# Substitutions in a minibinder against a Streptomyces DUF4326 domain-containing protein

Target sequence: MTTTVINLKGRIHEYGPRLEHAPSGLVYVGRALYRGGWHLAGHKLFNPYTVGARHTREQALALYREHLLDRPDLLALMPELRGKTLACWCAPEQCHAHVIAEFADDPEAVGRSEGQLFGPLGFTA

Starting binder sequence: GSKRRKRLKRLAKEYFRKTGGPRTFETPFEFFQAFVKYIHEEYDIDFDQDDPLVEELMELIREMFAEARR

Predicted structure:
């Protein structure tokens, strides 16, 4: 089962400004957005790290990966997202949606990325 | 630039006081999403897709949440 990423640019008529016409397997993973006619409340998985003056793309993605690894509540969403179509604004450029897809499709990627950010559940400091 | 940054940070602090921050929102991310809607509706202010102020605001919001929980 492969999790895929799409770009919403140019698709407002296809999916509606609130994604009200999108198939159930399409999940918007960006921040709240009220530009260009869109009315999107946003997703808790949005990427707070900005590509540009503050970070290169590679740096922002590394920070986002660490962000997910620090948030067990976000990591718990990965099984639900496996096989879904993740919608963002960056494809075909790599973005946080591709990190989500990686973790959703490969649970061992989460294990390889954990340095020891937290110990076993239930007694982590 | 600088005036927009200062205005948006001031608006975020005002919205934090108005809503009670953690009393209304479980996480800084939920606060930010509501704040974006709020400034859109009240001031016709929106962020560009790659606006660096988003990250700066998230830093401020996380700090405000941390202070409120202490």
């Amino acid at each position: 089962m492969t999790t895929t990423v799409i770009n919403l640019k140019g698709r407002i008529h296809e999916y509606g400004p609130r994604l009200e016409h999108a198939p159930s397997g399409l999940v918007y993973v960006g921040r709240a957005l009220y530009r260009g006619g869109w009315h999107l409340a946003g997703h808790k998985l949005f990427n707070p790290y900005t590509v540009g003056a503050r970070h290169t793309r590679e740096q922002a993605l590394a920070l986002y990966r660490e962000h997910l690894l620090d948030r067990p509540d976000l990591l718990a969403l990965m099984p639900e997202l496996r096989g879904k179509t993740l919608a963002c604004w960056c494809a075909p450029e790599q973005c946080h949606a591709h990190v989500i897809a990686e973790f959703a499709d490969d649970p061992e990627a989460v294990g390889r990325s954990e340095g020891q950010l937290f110990g076993p559940l239930g007694f982590t400091a | 630039g600088s005036k927009r940054r200062k205005r948006l940070k001031r608006l975020a602090k005002e919205y934090f006081r108005k809503t009670g921050g953690p009393r209304t929102f479980e996480t800084p991310f939920e606060f930010f999403q509501a704040f974006v809607k709020y400034i859109h509706e009240e001031y016709d202010i929106d962020f560009d897709q790659d606006d660096p102020l988003v990250e700066e605001l998230m830093e401020l919001i996380r700090e405000m949440f941390a202070e409120a929980r202490r």

## The site

The 70-residue binder lay across a surface of target loops. Its helix 2 faced target A32, Y34, F46 and the backbone around G42 and H43. The binder loop that followed reached target R31, R35 and W89, while helix 3 placed acidic side chains beside target R54.

All structures and binding outcomes described here came from computation, and none was measured experimentally. Each mutant was built from, and compared with, the current lead, meaning the best design up to that point. Substitutions always refer to the binder.

## The binder loop and its flanking helices

The D48M mutant was far less likely to bind than the starting design, by the model. In the binder loop, D48 had formed a salt bridge with target R35 and a hydrogen bond from its backbone to target R31. With methionine, the binder could not be placed reliably. Loss of the charge pair was a plausible cause, and the starting design was kept.

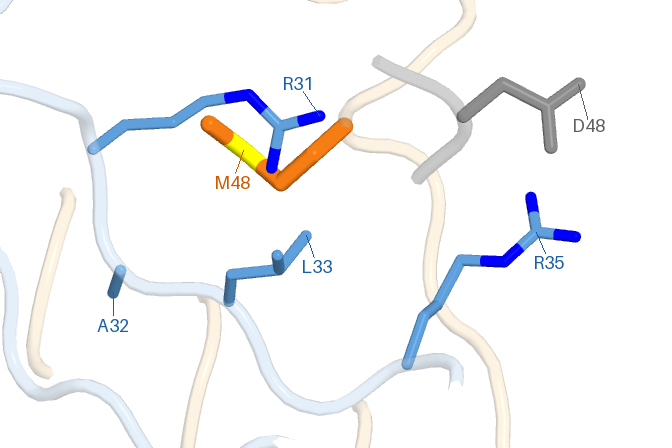
D48M laid onto the earlier design's pose, with the old side chain in gray, the new one in orange, and target R31, A32, L33 and R35 in blue. Throughout, dashed lines are the polar contacts of just the one model drawn; the text counts only contacts that most of the models share.

F47Y, at the neighboring loop position, came out behind in the prediction and was dropped. The phenylalanine had only grazed target R31, L33 and R35, and the tyrosine stayed in marginal contact with the latter two. Such faint contacts did not explain the cost of the added hydroxyl.

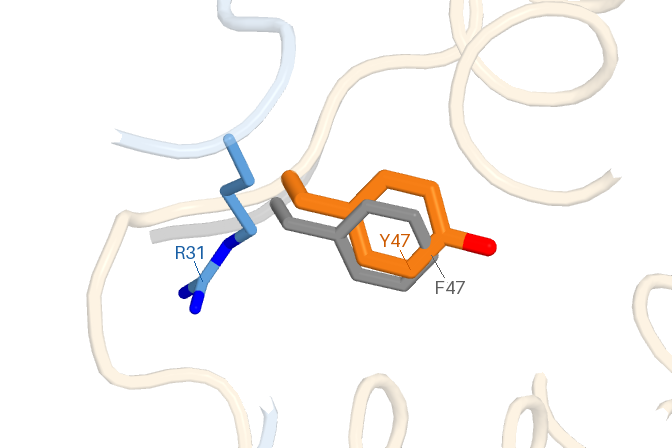
F47Y beside target R31.

Q49H was predicted to bind more tightly and became the current lead. The loop glutamine had rested against target W89. Histidine preserved that contact, reached target K9 and made a hydrogen bond from its backbone to target R31, while binder D46 gained contact with target Y34. The flat, rigid ring may have seated the whole loop more snugly.

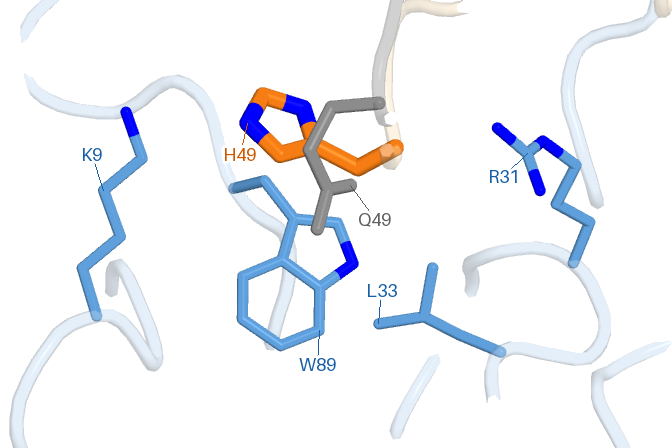
Q49H with target K9, R31, L33 and W89.

E30D, in helix 2, left the prediction essentially unchanged and was not retained. Neither acid had a persistent partner on the target, consistent with a position where side-chain length mattered little.

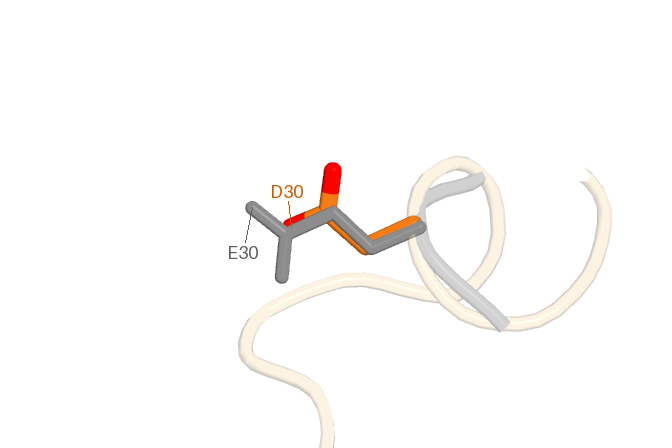
E30D, with no target residue close enough to be drawn.

With D48N+M58E, the modelled interaction became much weaker, and the pair was discarded. Binder D48 had paired with target R35, and M58 in helix 3 had lain against target F46, but the mutant had no dependable binding arrangement. Neutralizing the aspartate or bringing a charge next to an aromatic surface could each have been costly, and their effects were not separated.

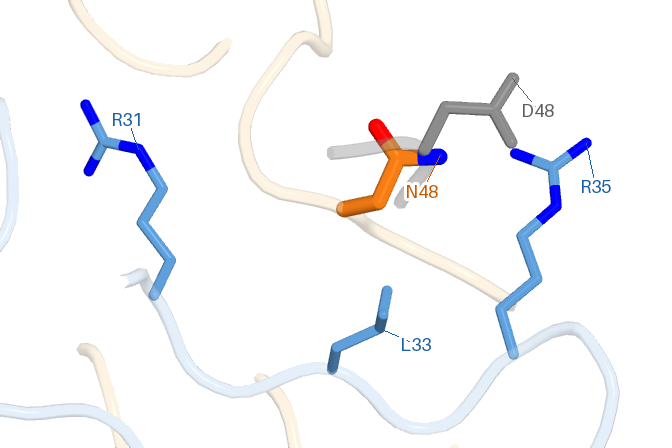
The D48N substitution of D48N+M58E, with target R31, L33 and R35.

## Around target Y34 and F46

K37R came out level with the current lead in the prediction and was not adopted. At this helix 2 position, lysine and arginine both leaned on target Y34, offering a similarly long side chain with a positive tip.

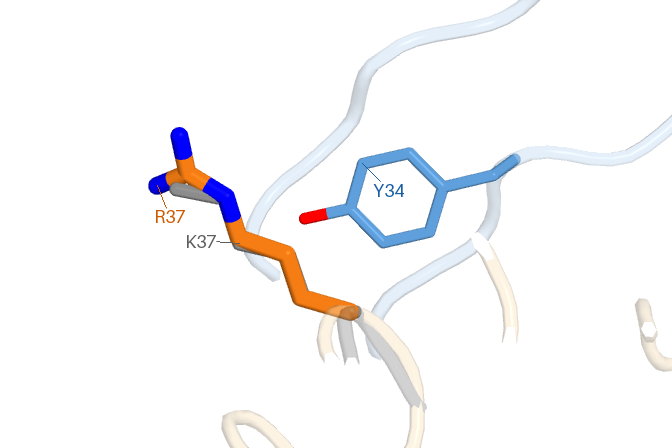
K37R beside target Y34.

K37M was predicted to bind more weakly and was set aside. Methionine still touched target Y34, so the contacts alone gave no explanation. Because arginine had been tolerated, the positive charge or polar tip probably contributed something that a nonpolar chain could not.

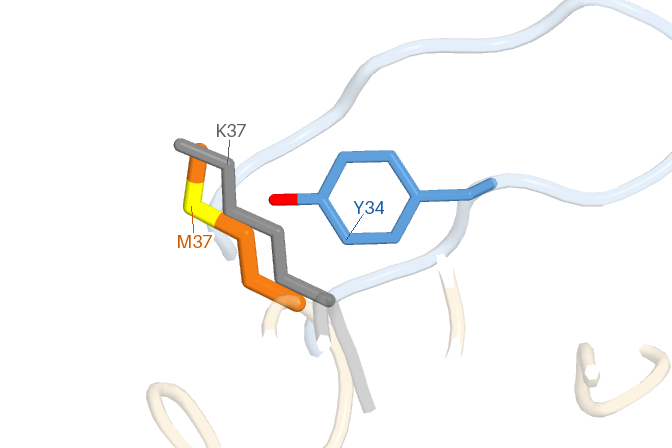
K37M beside target Y34.

F29S+V54I made no appreciable difference to the modelled interaction, and the current lead stood. In helix 2, F29 had touched target F46, P48 and H67, whereas serine reached only F46. In helix 3, isoleucine met target R31 as valine had, and binder E55 lost contact with target P48. Either the ring was dispensable or the larger isoleucine offset its removal.

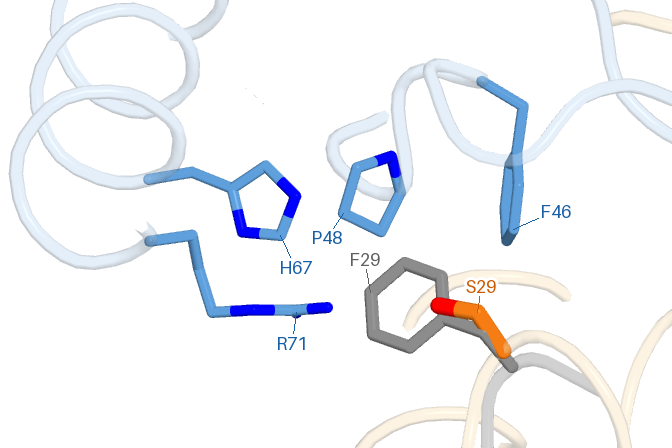
The F29S substitution of F29S+V54I, with target F46, P48, H67 and R71.

The loop substitution D46Y was predicted to destabilize the complex and was not kept. Tyrosine remained against target Y34 and R35 but lacked the hydrogen bond that the aspartate's backbone had made to R35. Binder F29 shifted from target P48 and H67 toward H43 and K44, and binder F32 lost target R31. A new hydrogen bond from binder Q33 to the target G42 backbone apparently did not compensate for placing a bulky, uncharged ring beside an arginine.

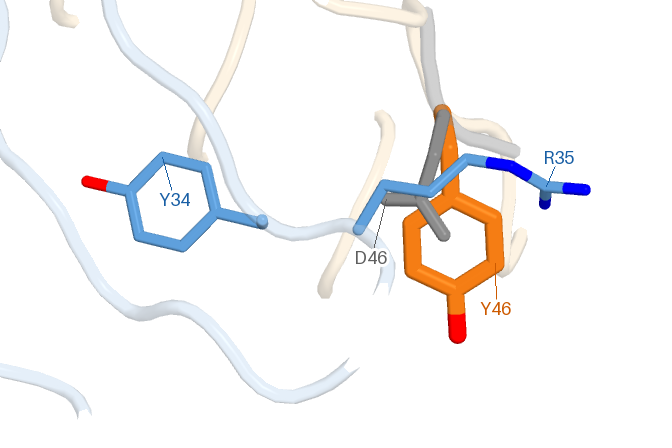
D46Y with target Y34 and R35.

## The faces of helices 2 and 3

F29Y+Q33N, both in helix 2, came out ahead in the prediction and joined Q49H in the current lead. Y29 kept the phenylalanine's contacts with target F46, P48 and H67. The shorter N33 retained the hydrogen bonds to the backbone of target A32 and H43 but no longer touched target R31, and binder E55 lost its hydrogen bond to target T50. These changes did not account for the gain, and neither substitution could be credited alone.

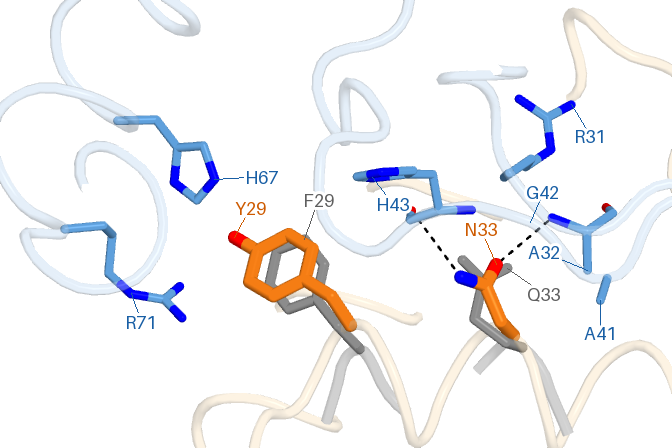
F29Y+Q33N with target R31, A32, A41, G42, H43, H67 and R71.

The modelled interaction weakened with V36W, which was rejected. In helix 2, valine had fitted against target A32 and Y34, whereas tryptophan met R31 and A32. The binder loop also changed partners, with D46 gaining a salt bridge to target R31 and a hydrogen bond to the target Y34 backbone. The large indole may have forced a poorer overall fit despite these additions.

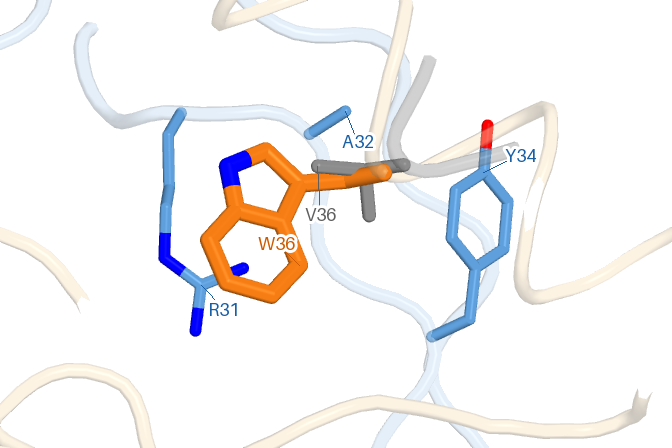
V36W with target R31, A32 and Y34.

E59D, in helix 3, was predicted to bind about as well as the current lead and was not carried forward. Aspartate preserved the salt bridge with target R54, and binder E55 recovered its hydrogen bond to target T50. The flexible arginine could apparently accommodate either acid.

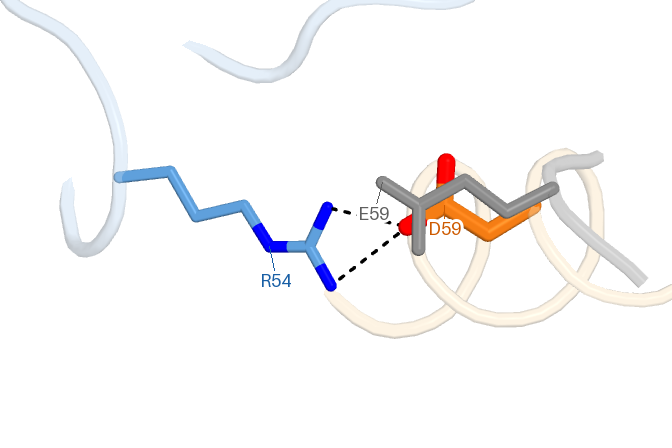
E59D beside target R54.

M58Y was neutral in the prediction, so methionine stayed. Both side chains covered target F46 and P48, suggesting that this nonpolar patch accepted a ring as readily as a flexible chain. Binder Y29 moved from target P48 and H67 toward G42 and H43, and binder F32 lost target R31, without a net effect.

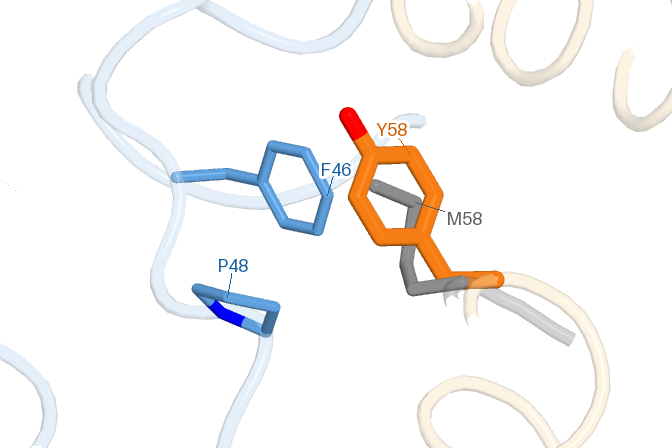
M58Y with target F46 and P48.

K37R, now made in the lead carrying F29Y+Q33N, again left predicted binding unchanged and was not kept. Arginine took over the lysine's contact with target Y34, supporting the view that the two were interchangeable here.

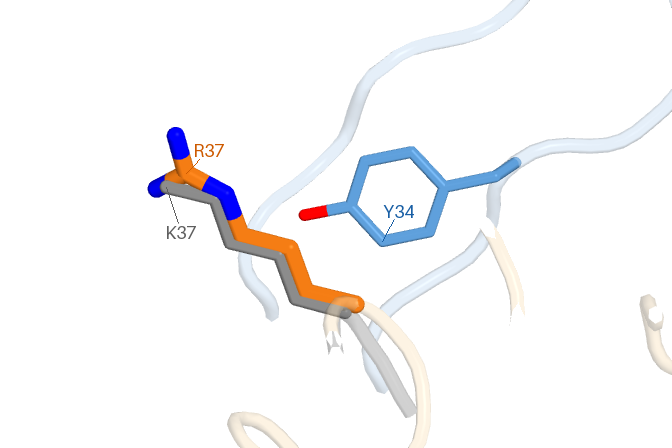
K37R and target Y34 in close-up.

## Target backbone near A32, G42 and T50

E26D+N33D was less likely to bind, by the model, and was dropped. Binder position 26, in a loop, had no lasting target contact with either acid. D33 exchanged the asparagine's hydrogen bonds to the backbone of target A32 and H43 for bonding to G42, and lost its packing contacts. Target R31 also lost binder F32 and switched its backbone partner from binder D48 to D51. Aspartate lacks the amide's hydrogen-bond donor, a plausible cause, although N33D was not tested alone.

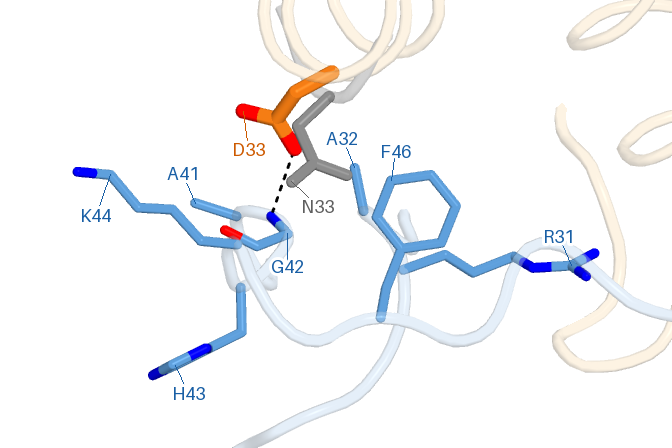
The N33D substitution of E26D+N33D, with target R31, A32, A41, G42, H43, K44 and F46.

F32Y was predicted to stabilize the complex greatly and became the current lead. The helix 2 phenylalanine had contacted target R31 and F46. Tyrosine stayed against F46, traded R31 for target A32 and hydrogen-bonded to the A32 backbone, a partner that binder N33 gave up. Binder Y29 turned from target P48 and H67 to G42 and H43, bonding to the G42 backbone. The new hydroxyl probably supplied a polar anchor while preserving aromatic packing.

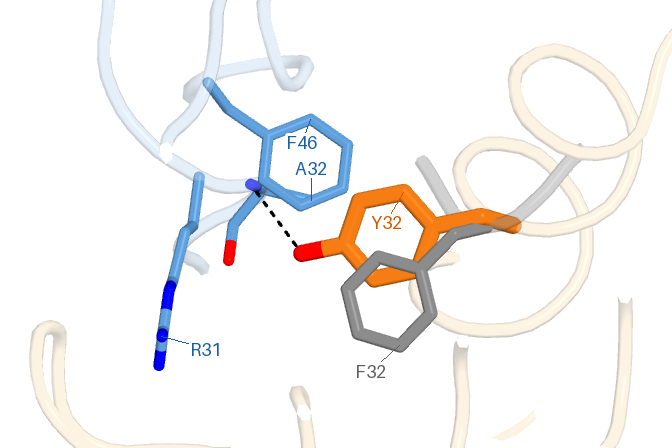
F32Y with target R31, A32 and F46.

V36W+D51N fell far behind in the prediction and was discarded. Tryptophan again exchanged target Y34 for R31. In the binder loop, the D51 backbone had hydrogen-bonded to target R31, whereas N51 merely brushed target T50. Binder Y29 also returned to target P48 and H67. V36W had been unfavorable alone, but in an earlier lead, so the larger loss could not be assigned to D51N.

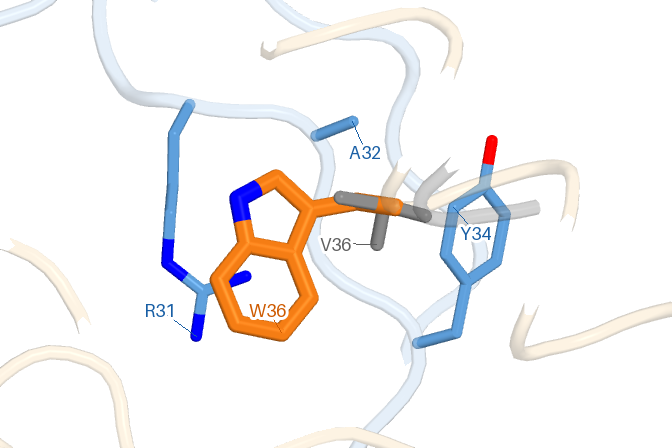
The V36W substitution of V36W+D51N, with target R31, A32 and Y34.

E55V was predicted to bind far more weakly and was not retained. From helix 3, the glutamate had formed a salt bridge with target R54, hydrogen-bonded to target H55 and the T50 backbone, and lain along target P48 and Y49. Valine made only glancing contact with target R31, P48 and T50, and was presumably too short and nonpolar to sustain that network.

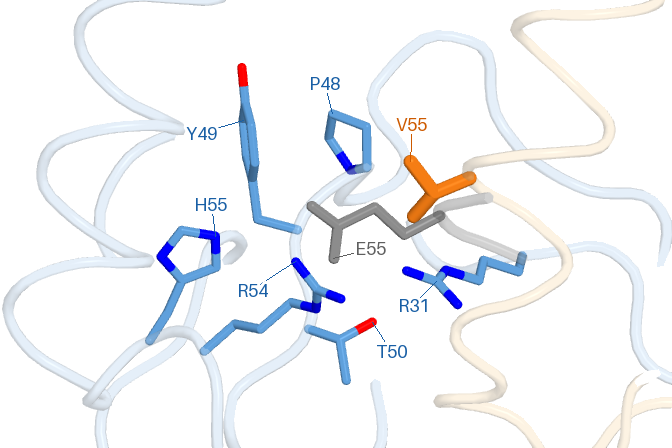
E55V with target R31, P48, Y49, T50, R54 and H55.

## The interface as a whole

The best design carried F29Y+F32Y+Q33N+Q49H. It was predicted to bind far more tightly than the starting design, with a confidently modelled interface.

Final binder sequence: GSKRRKRLKRLAKEYFRKTGGPRTFETPYEFYNAFVKYIHEEYDIDFDHDDPLVEELMELIREMFAEARR

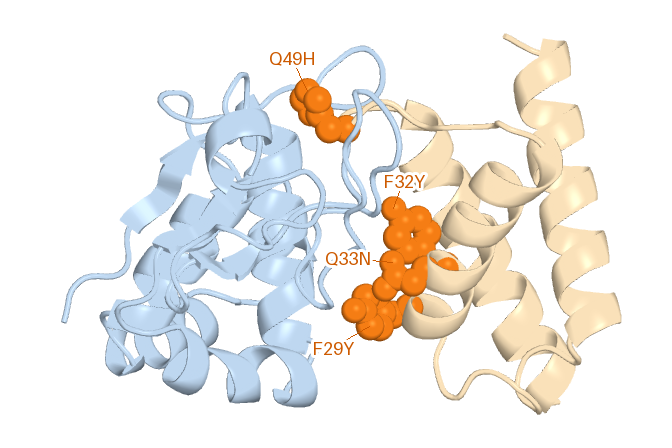
The whole final complex, with the target in pale blue, the binder in pale orange and the side chains that differ from the start as orange spheres.

On helix 2, the predictions favored side chains that combined packing with hydrogen bonds to the target's loop backbone. The clearest case was binder Y32, bonded to target A32 and resting on F46. Binder Y29 and N33, favored as a pair, both bonded to target G42 in the final complex. Beside target Y34, the model preferred a compact valine at binder position 36 and lysine or arginine at 37.

In the loop and helix 3, the predictions favored histidine at binder position 49, near target W89, and acids facing the target's arginines: binder D48 at target R35, and binder E55 with either acid at 59 at target R54. Methionine or tyrosine suited binder position 58, against target F46. They argued most strongly against nonpolar replacements for binder D48 and E55, and also against tryptophan at 36, methionine at 37 and tyrosine at 46 or 47.